The target was an acylphosphatase from Staphylococcaceae: MEAKLITLTGKVQGVGFRYHTKAIADQYGIKGYAKNLTEDVEVFAQGDEPSLAQFTDAVVSGPAPLSRVADYSVESVEPDDDYTNFKTL

The starting binder was a nanobody: EVQLVESGGGVVQPGGSLRLSCAASGFTVSSAALYWYRQAAGIERELIASIKSDGFTPFVKSVKGRFTISRDNSENTMYLQMNSLRAEDTGLYYCATNLGPEIPTIADLHWGQGTLVTVSS

Modelled complex:
Amino acid sequence: MEAKLITLTGKVQGVGFRYHTKAIADQYGIKGYAKNLTEDVEVFAQGDEPSLAQFTDAVVSGPAPLSRVADYSVESVEPDDDYTNFKTL
Amino acid sequence: EVQLVESGGGVVQPGGSLRLSCAASGFTVSSAALYWYRQAAGIERELIASIKSDGFTPFVKSVKGRFTISRDNSENTMYLQMNSLRAEDTGLYYCATNLGPEIPTIADLHWGQGTLVTVSS
């Protein structure tokens, strides 16, 4: 079990970003959340290493058709057992 | 047959610059999304830069403002211009493409062999 904290900037709010991110997370069995910050989106994701890597690349590439990720950061963080699914916040 | 060949890696001092090339064959670079990955020792490969089919260029924050990505359609080649290099930029640099959707899985990527960049004093 690995976990990552991903922060994304660009055209990432009001474009279905969190909804499409959840769909990808559910497809790969990823648990955590996608949350709007003031202007950015924060994604906390945990899962097995192969699935988490695929999820991460999909998300930073812009998961929604109307989204445009200008830049992103990815940080390895501690898993959090409190998440049993993937939530939009 | 799809092939990608990276070149331009080398040893540079901190603050220096390098330009990496990714020569493509078997497809046209202008029609595909292309990616640069970096792998430091003991760390998983990291997607650091992309150039989308529409020309949009996402970057990981640690390189934004220092690295630029471009294509030369006449040479069928993608470039990564790396400026203000830091020790943390040391690693093996790969170019990749999936030829299809802009959101590929790692398993769908066509990879080059990699070119080594070492930033050390």
């Amino acid at each position: 079990m690995e976990a990552k904290l991903i922060t994304l900037t660009g055209k990432v709010q009001g474009v279905g970003f969190r909804y499409h991110t959840k769909a990808i997370a559910d497809q790969y069995g990823i648990k955590g959340y996608a949350k709007n910050l003031t202007e950015d989106v924060e994604v906390f994701a945990q899962g097995d290493e192969p699935s988490l890597a695929q999820f991460t690349d999909a998300v930073v590439s812009g998961p929604a058709p109307l989204s445009r990720v200008a830049d992103y950061s990815v940080e390895s963080v501690e898993p959090d057992d409190d998440y049993t699914n993937f939530k939009t916040l | 047959e799809v092939q990608l060949v990276e070149s331009g890696g080398g040893v540079v001092q901190p603050g220096g610059s390098l330009r990496l090339s990714c020569a493509a064959s078997g497809f046209t670079v202008s029609s595909a999304a292309l990616y640069w990955y970096r792998q430091a020792a003991g760390i998983e490969r990291e997607l650091i830069a992309s150039i989308k089919s529409d020309g949009f260029t996402p970057f990981v924050k640690s390189v934004k403002g220092r690295f630029t990505i471009s294509r030369d359609n006449s040479e069928n080649t993608m470039y990564l211009q790396m400026n203000s290099l830091r020790a943390e930029d040391t690693g093996l640099y790969y170019c990749a493409t999936n030829l299809g959707p802009e959101i590929p899985t790692i398993a769908d990527l066509h990879w080059g062999q990699g070119t080594l960049v070492t930033v050390s004093s």

The site combined a target helix bearing Gln54 and Asp57, the loop after it, and a strand running from Arg68 to Ser73. The binder's CDR2 and adjoining framework paired with that strand through backbone hydrogen bonds, flanked by salt bridges, while CDR3 and framework Tyr37 met the helix. Residues are numbered sequentially along each chain, without an antibody numbering scheme. All structures and binding effects described here were computed, and none was measured.

## Candidate 1: Phe59Tyr

Binder Phe59, in CDR2, formed backbone hydrogen bonds with target Ala70 and Tyr72. The predicted verdict on Phe59Tyr was reduced binding relative to the starting design, which remained the running best. No reliable bound arrangement emerged, so contacts could not explain the cost of the added hydroxyl.

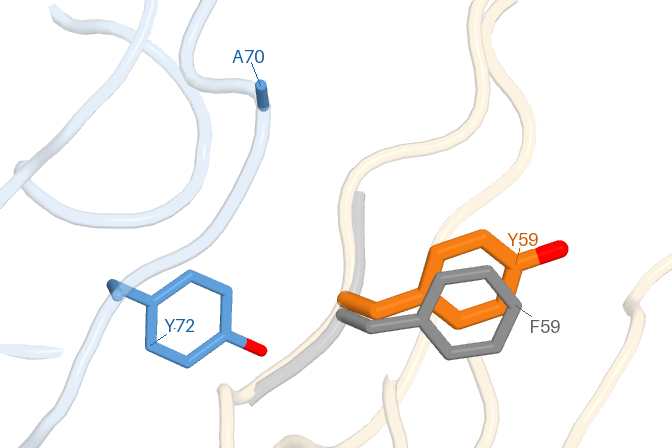
Phe59Tyr is shown with the old side chain in gray, the new one in orange, and target Ala70 and Tyr72 in blue. Only one of the repeated predictions is pictured each time, with dashes for its possible hydrogen bonds; a bond that most other predictions lack is treated as absent in the text.

## Candidate 2: Pro58Asn

Binder Pro58, in CDR2, only grazed target Val69 and Ala70. Modelling Pro58Asn suggested far better binding, and this candidate became the running best. Asn58 hydrogen-bonded to the backbone of target Val60 and Val69 and rested against Ala70. Unlike proline, asparagine can donate hydrogen bonds, which probably helped it bridge the target's helix and strand.

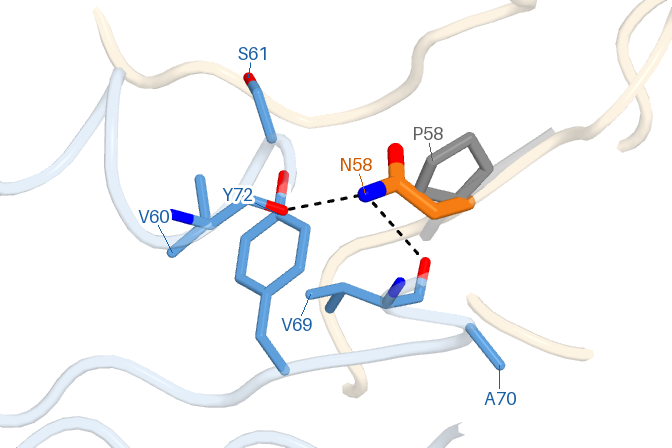
Pro58Asn is shown with target Val60, Ser61, Val69, Ala70 and Tyr72.

## Candidate 3: Lys52Asp

Binder Lys52, in CDR2, hydrogen-bonded to the backbone of target Ser61. The Lys52Asp mutant was classified as strongly affinity-reducing in the prediction. Its placement on the target was uncertain. Aspartate is short and cannot donate a side-chain hydrogen bond, so it probably could not replace lysine's link to the helix.

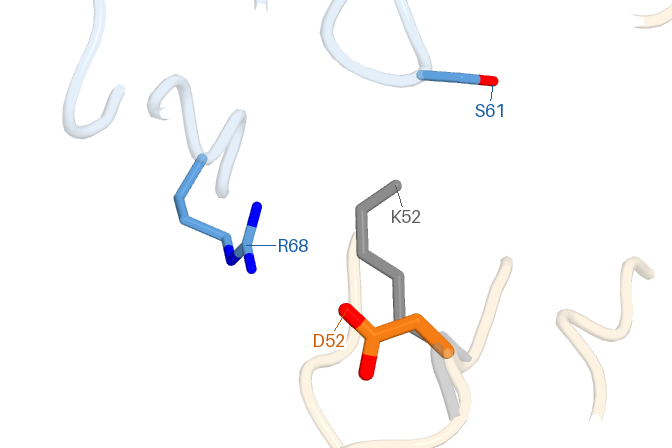
Lys52Asp is overlaid on the earlier design's pose, beside target Ser61 and Arg68.

## Candidate 4: Phe56Ala

Binder Phe56, in CDR2, lay against target Arg68 and Val69. Carrying Phe56Ala, the binder was predicted to interact far more weakly than the running best. No dependable complex was obtained, but a methyl group presumably covered too little of the strand surface that the ring had occupied.

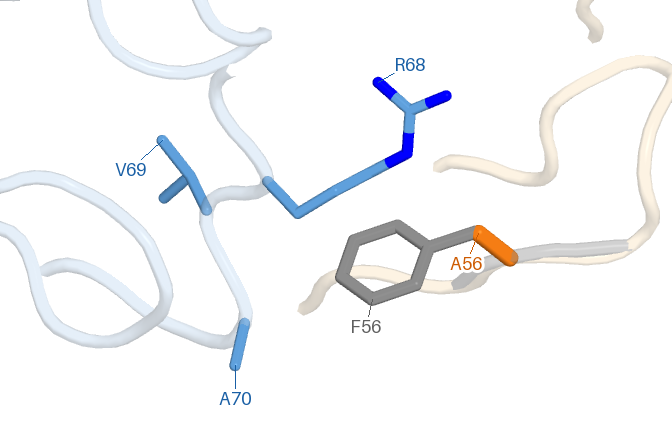
Phe56Ala is overlaid on the earlier design's pose, beside target Arg68, Val69 and Ala70.

## Candidate 5: Phe59Leu

Leucine replaced binder Phe59, whose backbone paired with target Ala70 and Tyr72. The computed verdict was greatly reduced binding. The binding geometry was unresolved. Since leucine offers the same backbone groups, the ring may have mattered indirectly, by holding this segment in shape for pairing.

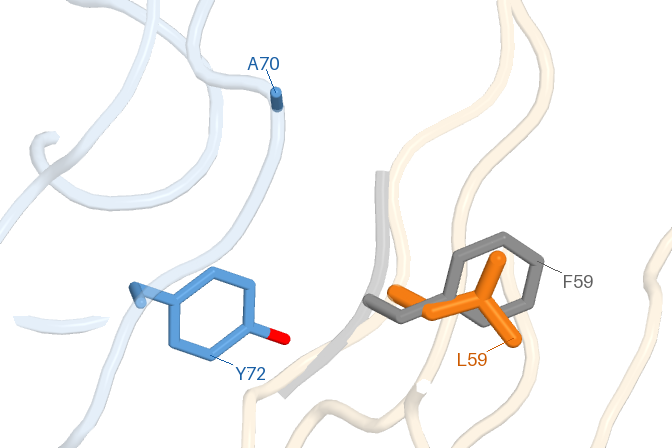
Phe59Leu is superimposed on the earlier design's pose, with target Ala70 and Tyr72.

## Candidate 6: Phe56Leu

This change put leucine where binder Phe56 met target Arg68 and Val69. The calculation suggested far poorer binding. The candidate could not be placed with confidence. Hydrophobic character alone was apparently insufficient, perhaps because branched leucine lacks the broad face that a ring presents to an arginine side chain.

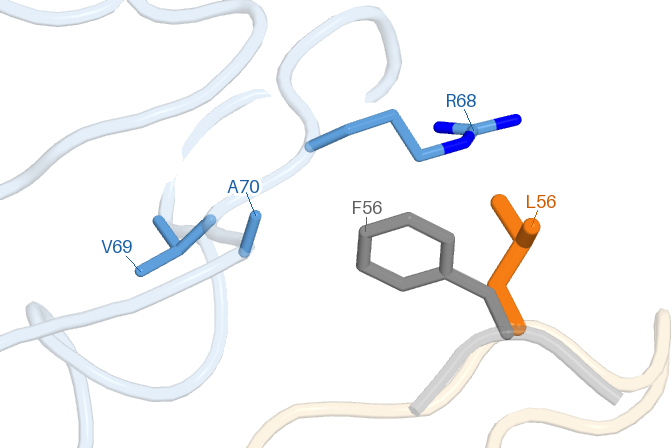
Phe56Leu is shown with target Arg68, Val69 and Ala70.

## Candidate 7: Lys52Thr

Threonine replaced binder Lys52, the hydrogen-bond partner of the target Ser61 backbone. The prediction classed this mutant as strongly affinity-reducing. It yielded no trustworthy contacts. Threonine can donate a hydrogen bond, so the loss pointed tentatively to a need for lysine's reach, its charge, or both.

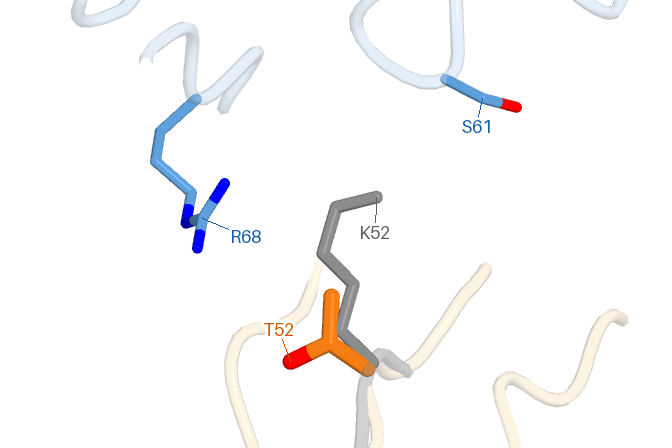
Lys52Thr is superimposed on the earlier design's pose, with target Ser61 and Arg68.

## Candidate 8: Phe59Tyr with Asn58

With Asn58 present, binder Phe59 still paired with target Ala70 and Tyr72. Carrying Phe59Tyr in this setting, the binder formed a weaker predicted interaction than the running best. Tyr59 kept both pairings, but binder Ile106 lost a backbone hydrogen bond to target Gln54. Accommodating the hydroxyl may have shifted how CDR3 met the helix.

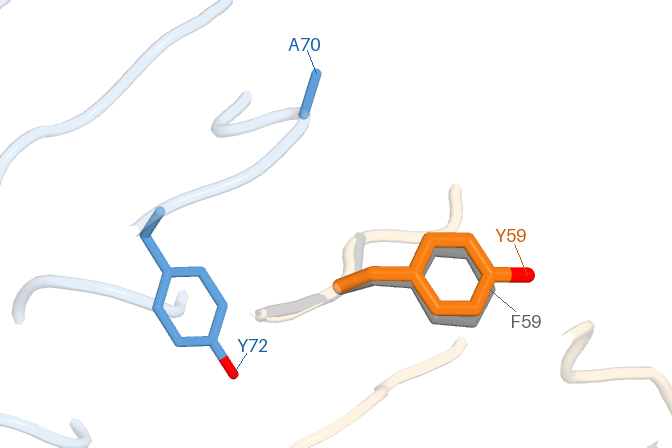
Phe59Tyr is shown beside target Ala70 and Tyr72.

## Candidate 9: Asn58Asp

Binder Asn58 bonded to the backbone of target Val60 and Val69 and touched Ala70. The predicted verdict on Asn58Asp was sharply reduced binding. No convincing bound structure emerged. Aspartate is similar in size but trades the amide's donor group for a negative charge, probably a poor match for backbone carbonyl oxygens.

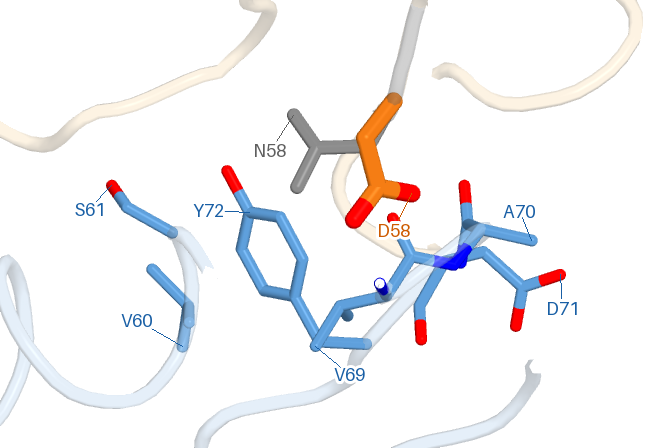
Asn58Asp is overlaid on the earlier design's pose, with target Val60, Ser61 and Val69 through Tyr72.

## Candidate 10: Phe56Gln

Glutamine replaced the binder's Phe56 ring, which covered target Arg68 and Val69. Modelling suggested much poorer binding. The new contacts could not be established. Together with alanine and leucine, this polar replacement implied that the position depended on a large, flat packing surface.

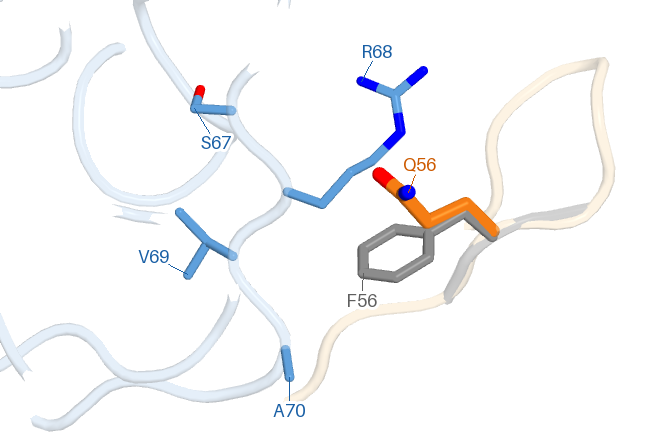
Phe56Gln is overlaid on the earlier design's pose, with target Ser67, Arg68, Val69 and Ala70.

## Candidate 11: Asp54Tyr

Binder Asp54, in CDR2, formed a salt bridge with target Arg68. The computed classification of Asp54Tyr was strongly affinity-reducing. Its bound position remained uncertain. Neutral tyrosine could not supply the charge pairing, and its bulk may have added to the cost.

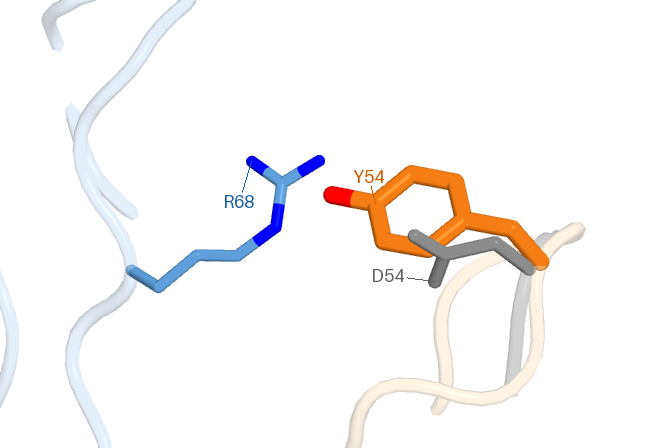
Asp54Tyr is superimposed on the earlier design's pose, beside target Arg68.

## Candidate 12: Asp54Glu

This change lengthened binder Asp54, the partner of target Arg68, by one methylene. Carrying Asp54Glu, the binder was expected to interact more weakly than the running best. The salt bridge survived, but binder Pro104 lost contact with target Asp57, and binder Ile106 lost its backbone hydrogen bond to target Gln54. The longer acid may have preserved its pairing at the expense of fit elsewhere.

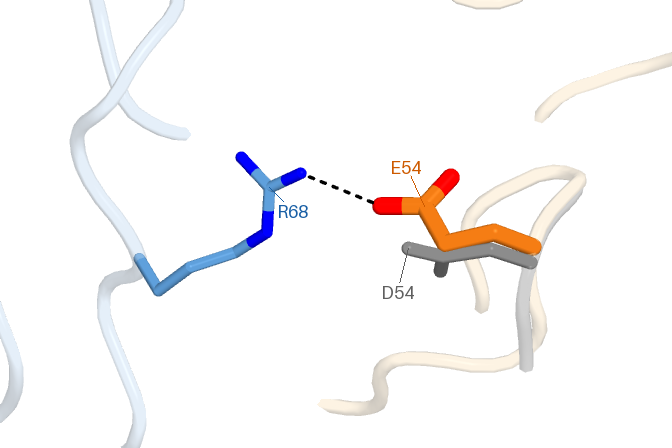
Asp54Glu is shown with target Arg68.

## Candidate 13: Ile106Arg

Binder Ile106, in CDR3, leaned against target Gln54 and made a backbone hydrogen bond to it. The predicted verdict on Ile106Arg was greatly improved binding, and it joined Asn58 in the running best. Arg106 retained the backbone bond and added a salt bridge to target Asp57. Its long, positive side chain probably suited this acidic part of the helix better than a hydrocarbon did.

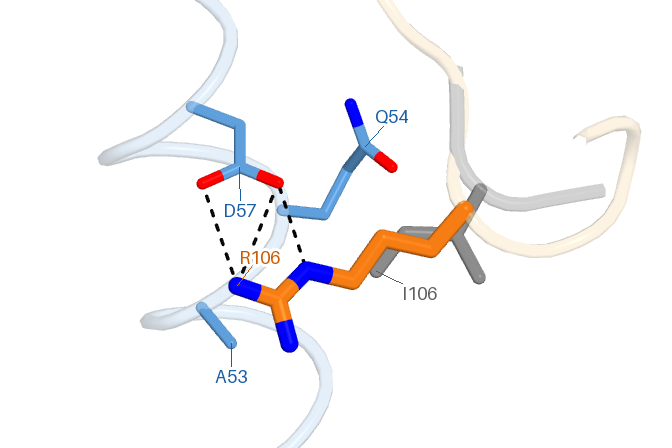
Ile106Arg is shown with target Ala53, Gln54 and Asp57.

## Candidate 14: Tyr35Pro

Binder Tyr35, in CDR1, made only marginal contact with target Ser61. Modelling Tyr35Pro suggested poorer binding than the new running best. Pro35 had no persistent target contact. In CDR3, Ile103 lost target Ala58 and Pro104 lost its contacts with target Gln54 and Asp57, although Thr105 now touched Gln54. Binder Lys52 also came near the like charge of target Arg68. These scattered effects suggested that proline disturbed the support for the binding loops.

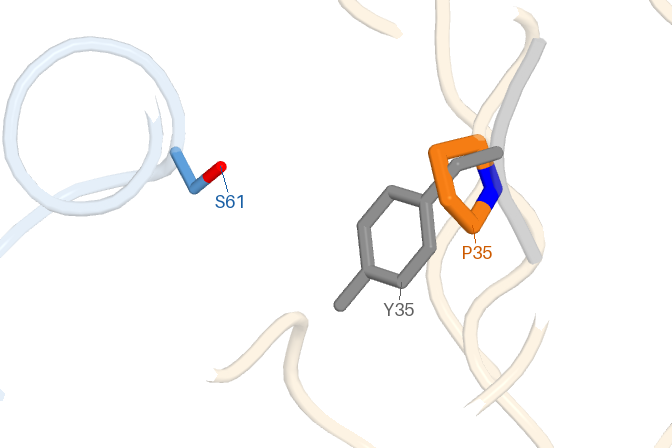
Tyr35Pro is shown beside target Ser61.

## Candidate 15: Lys52Gln

Glutamine replaced binder Lys52, which still bonded to the backbone of target Ser61. This mutant was predicted to be affinity-reducing. Gln52 held no steady contact with the target. As with aspartate and threonine, a shorter side chain without positive charge seemed unable to fill lysine's role.

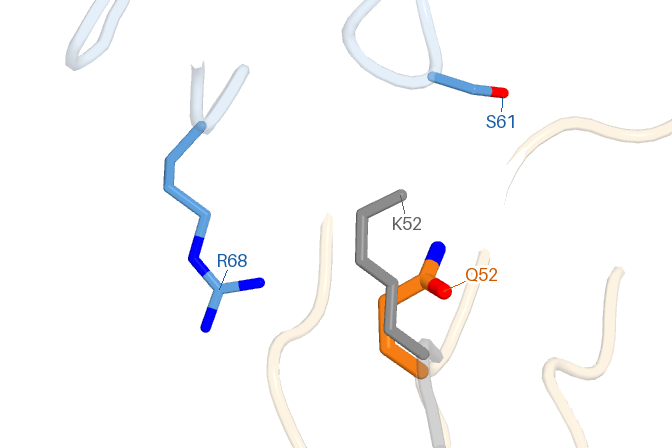
Lys52Gln is shown with target Ser61 and Arg68.

## Candidate 16: Ile103Gln

Binder Ile103, in CDR3, nestled against target Ala58 and Pro63. Carrying Ile103Gln, the binder formed a weaker modelled interaction than the running best. Gln103 exchanged that packing for hydrogen bonds to the backbone of target Gly62 and Pro63. Those bonds, formed in competition with water, probably did not repay the lost nonpolar contact.

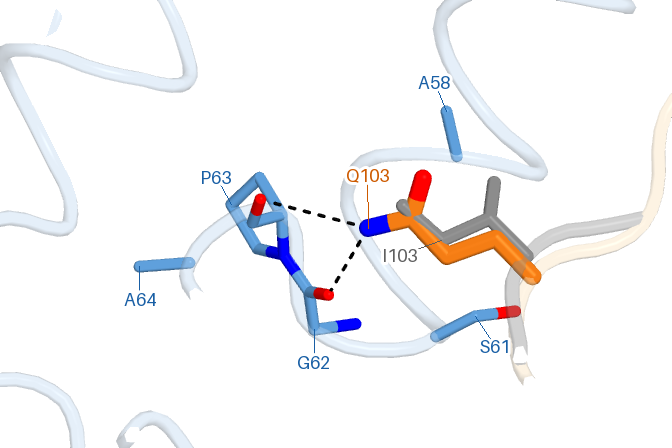
Ile103Gln is shown with target Ala58, Ser61, Gly62, Pro63 and Ala64.

## The final design and the target's preferences

The best design overall carried Pro58Asn and Ile106Arg: EVQLVESGGGVVQPGGSLRLSCAASGFTVSSAALYWYRQAAGIERELIASIKSDGFTNFVKSVKGRFTISRDNSENTMYLQMNSLRAEDTGLYYCATNLGPEIPTRADLHWGQGTLVTVSS

It was predicted to bind far better than the start, and its interface was modelled with confidence.

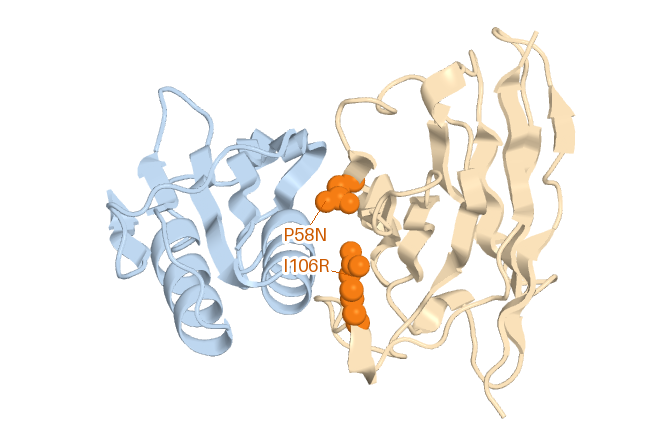
The final complex is shown with the target in pale blue, the binder in pale orange, and the Pro58Asn and Ile106Arg side chains as orange spheres.

Along the target strand, the predictions favored backbone pairing through binder Phe59 and Lys61, supported by closely fitted side chains. These were a short acid at binder position 54 for target Arg68, an aromatic ring at 56 over target Arg68 and Val69, and a neutral amide at 58 for the target backbone. Binder Lys61 and Lys64 also formed salt bridges with target Asp71, although neither was varied.

Along the helix and loop, they favored lysine at binder position 52 for the target Ser61 backbone, nonpolar isoleucine at 103 for target Ala58 and Pro63, and arginine at 106 for target Asp57.

In the binder, they disfavored shortening Lys52, lengthening or neutralizing Asp54, removing the Phe56 ring, making position 58 acidic, replacing Phe59 with tyrosine or leucine, and placing proline at 35 or glutamine at 103. Added polar contacts appeared most useful where they met a complementary target group and preserved the nonpolar packing around it.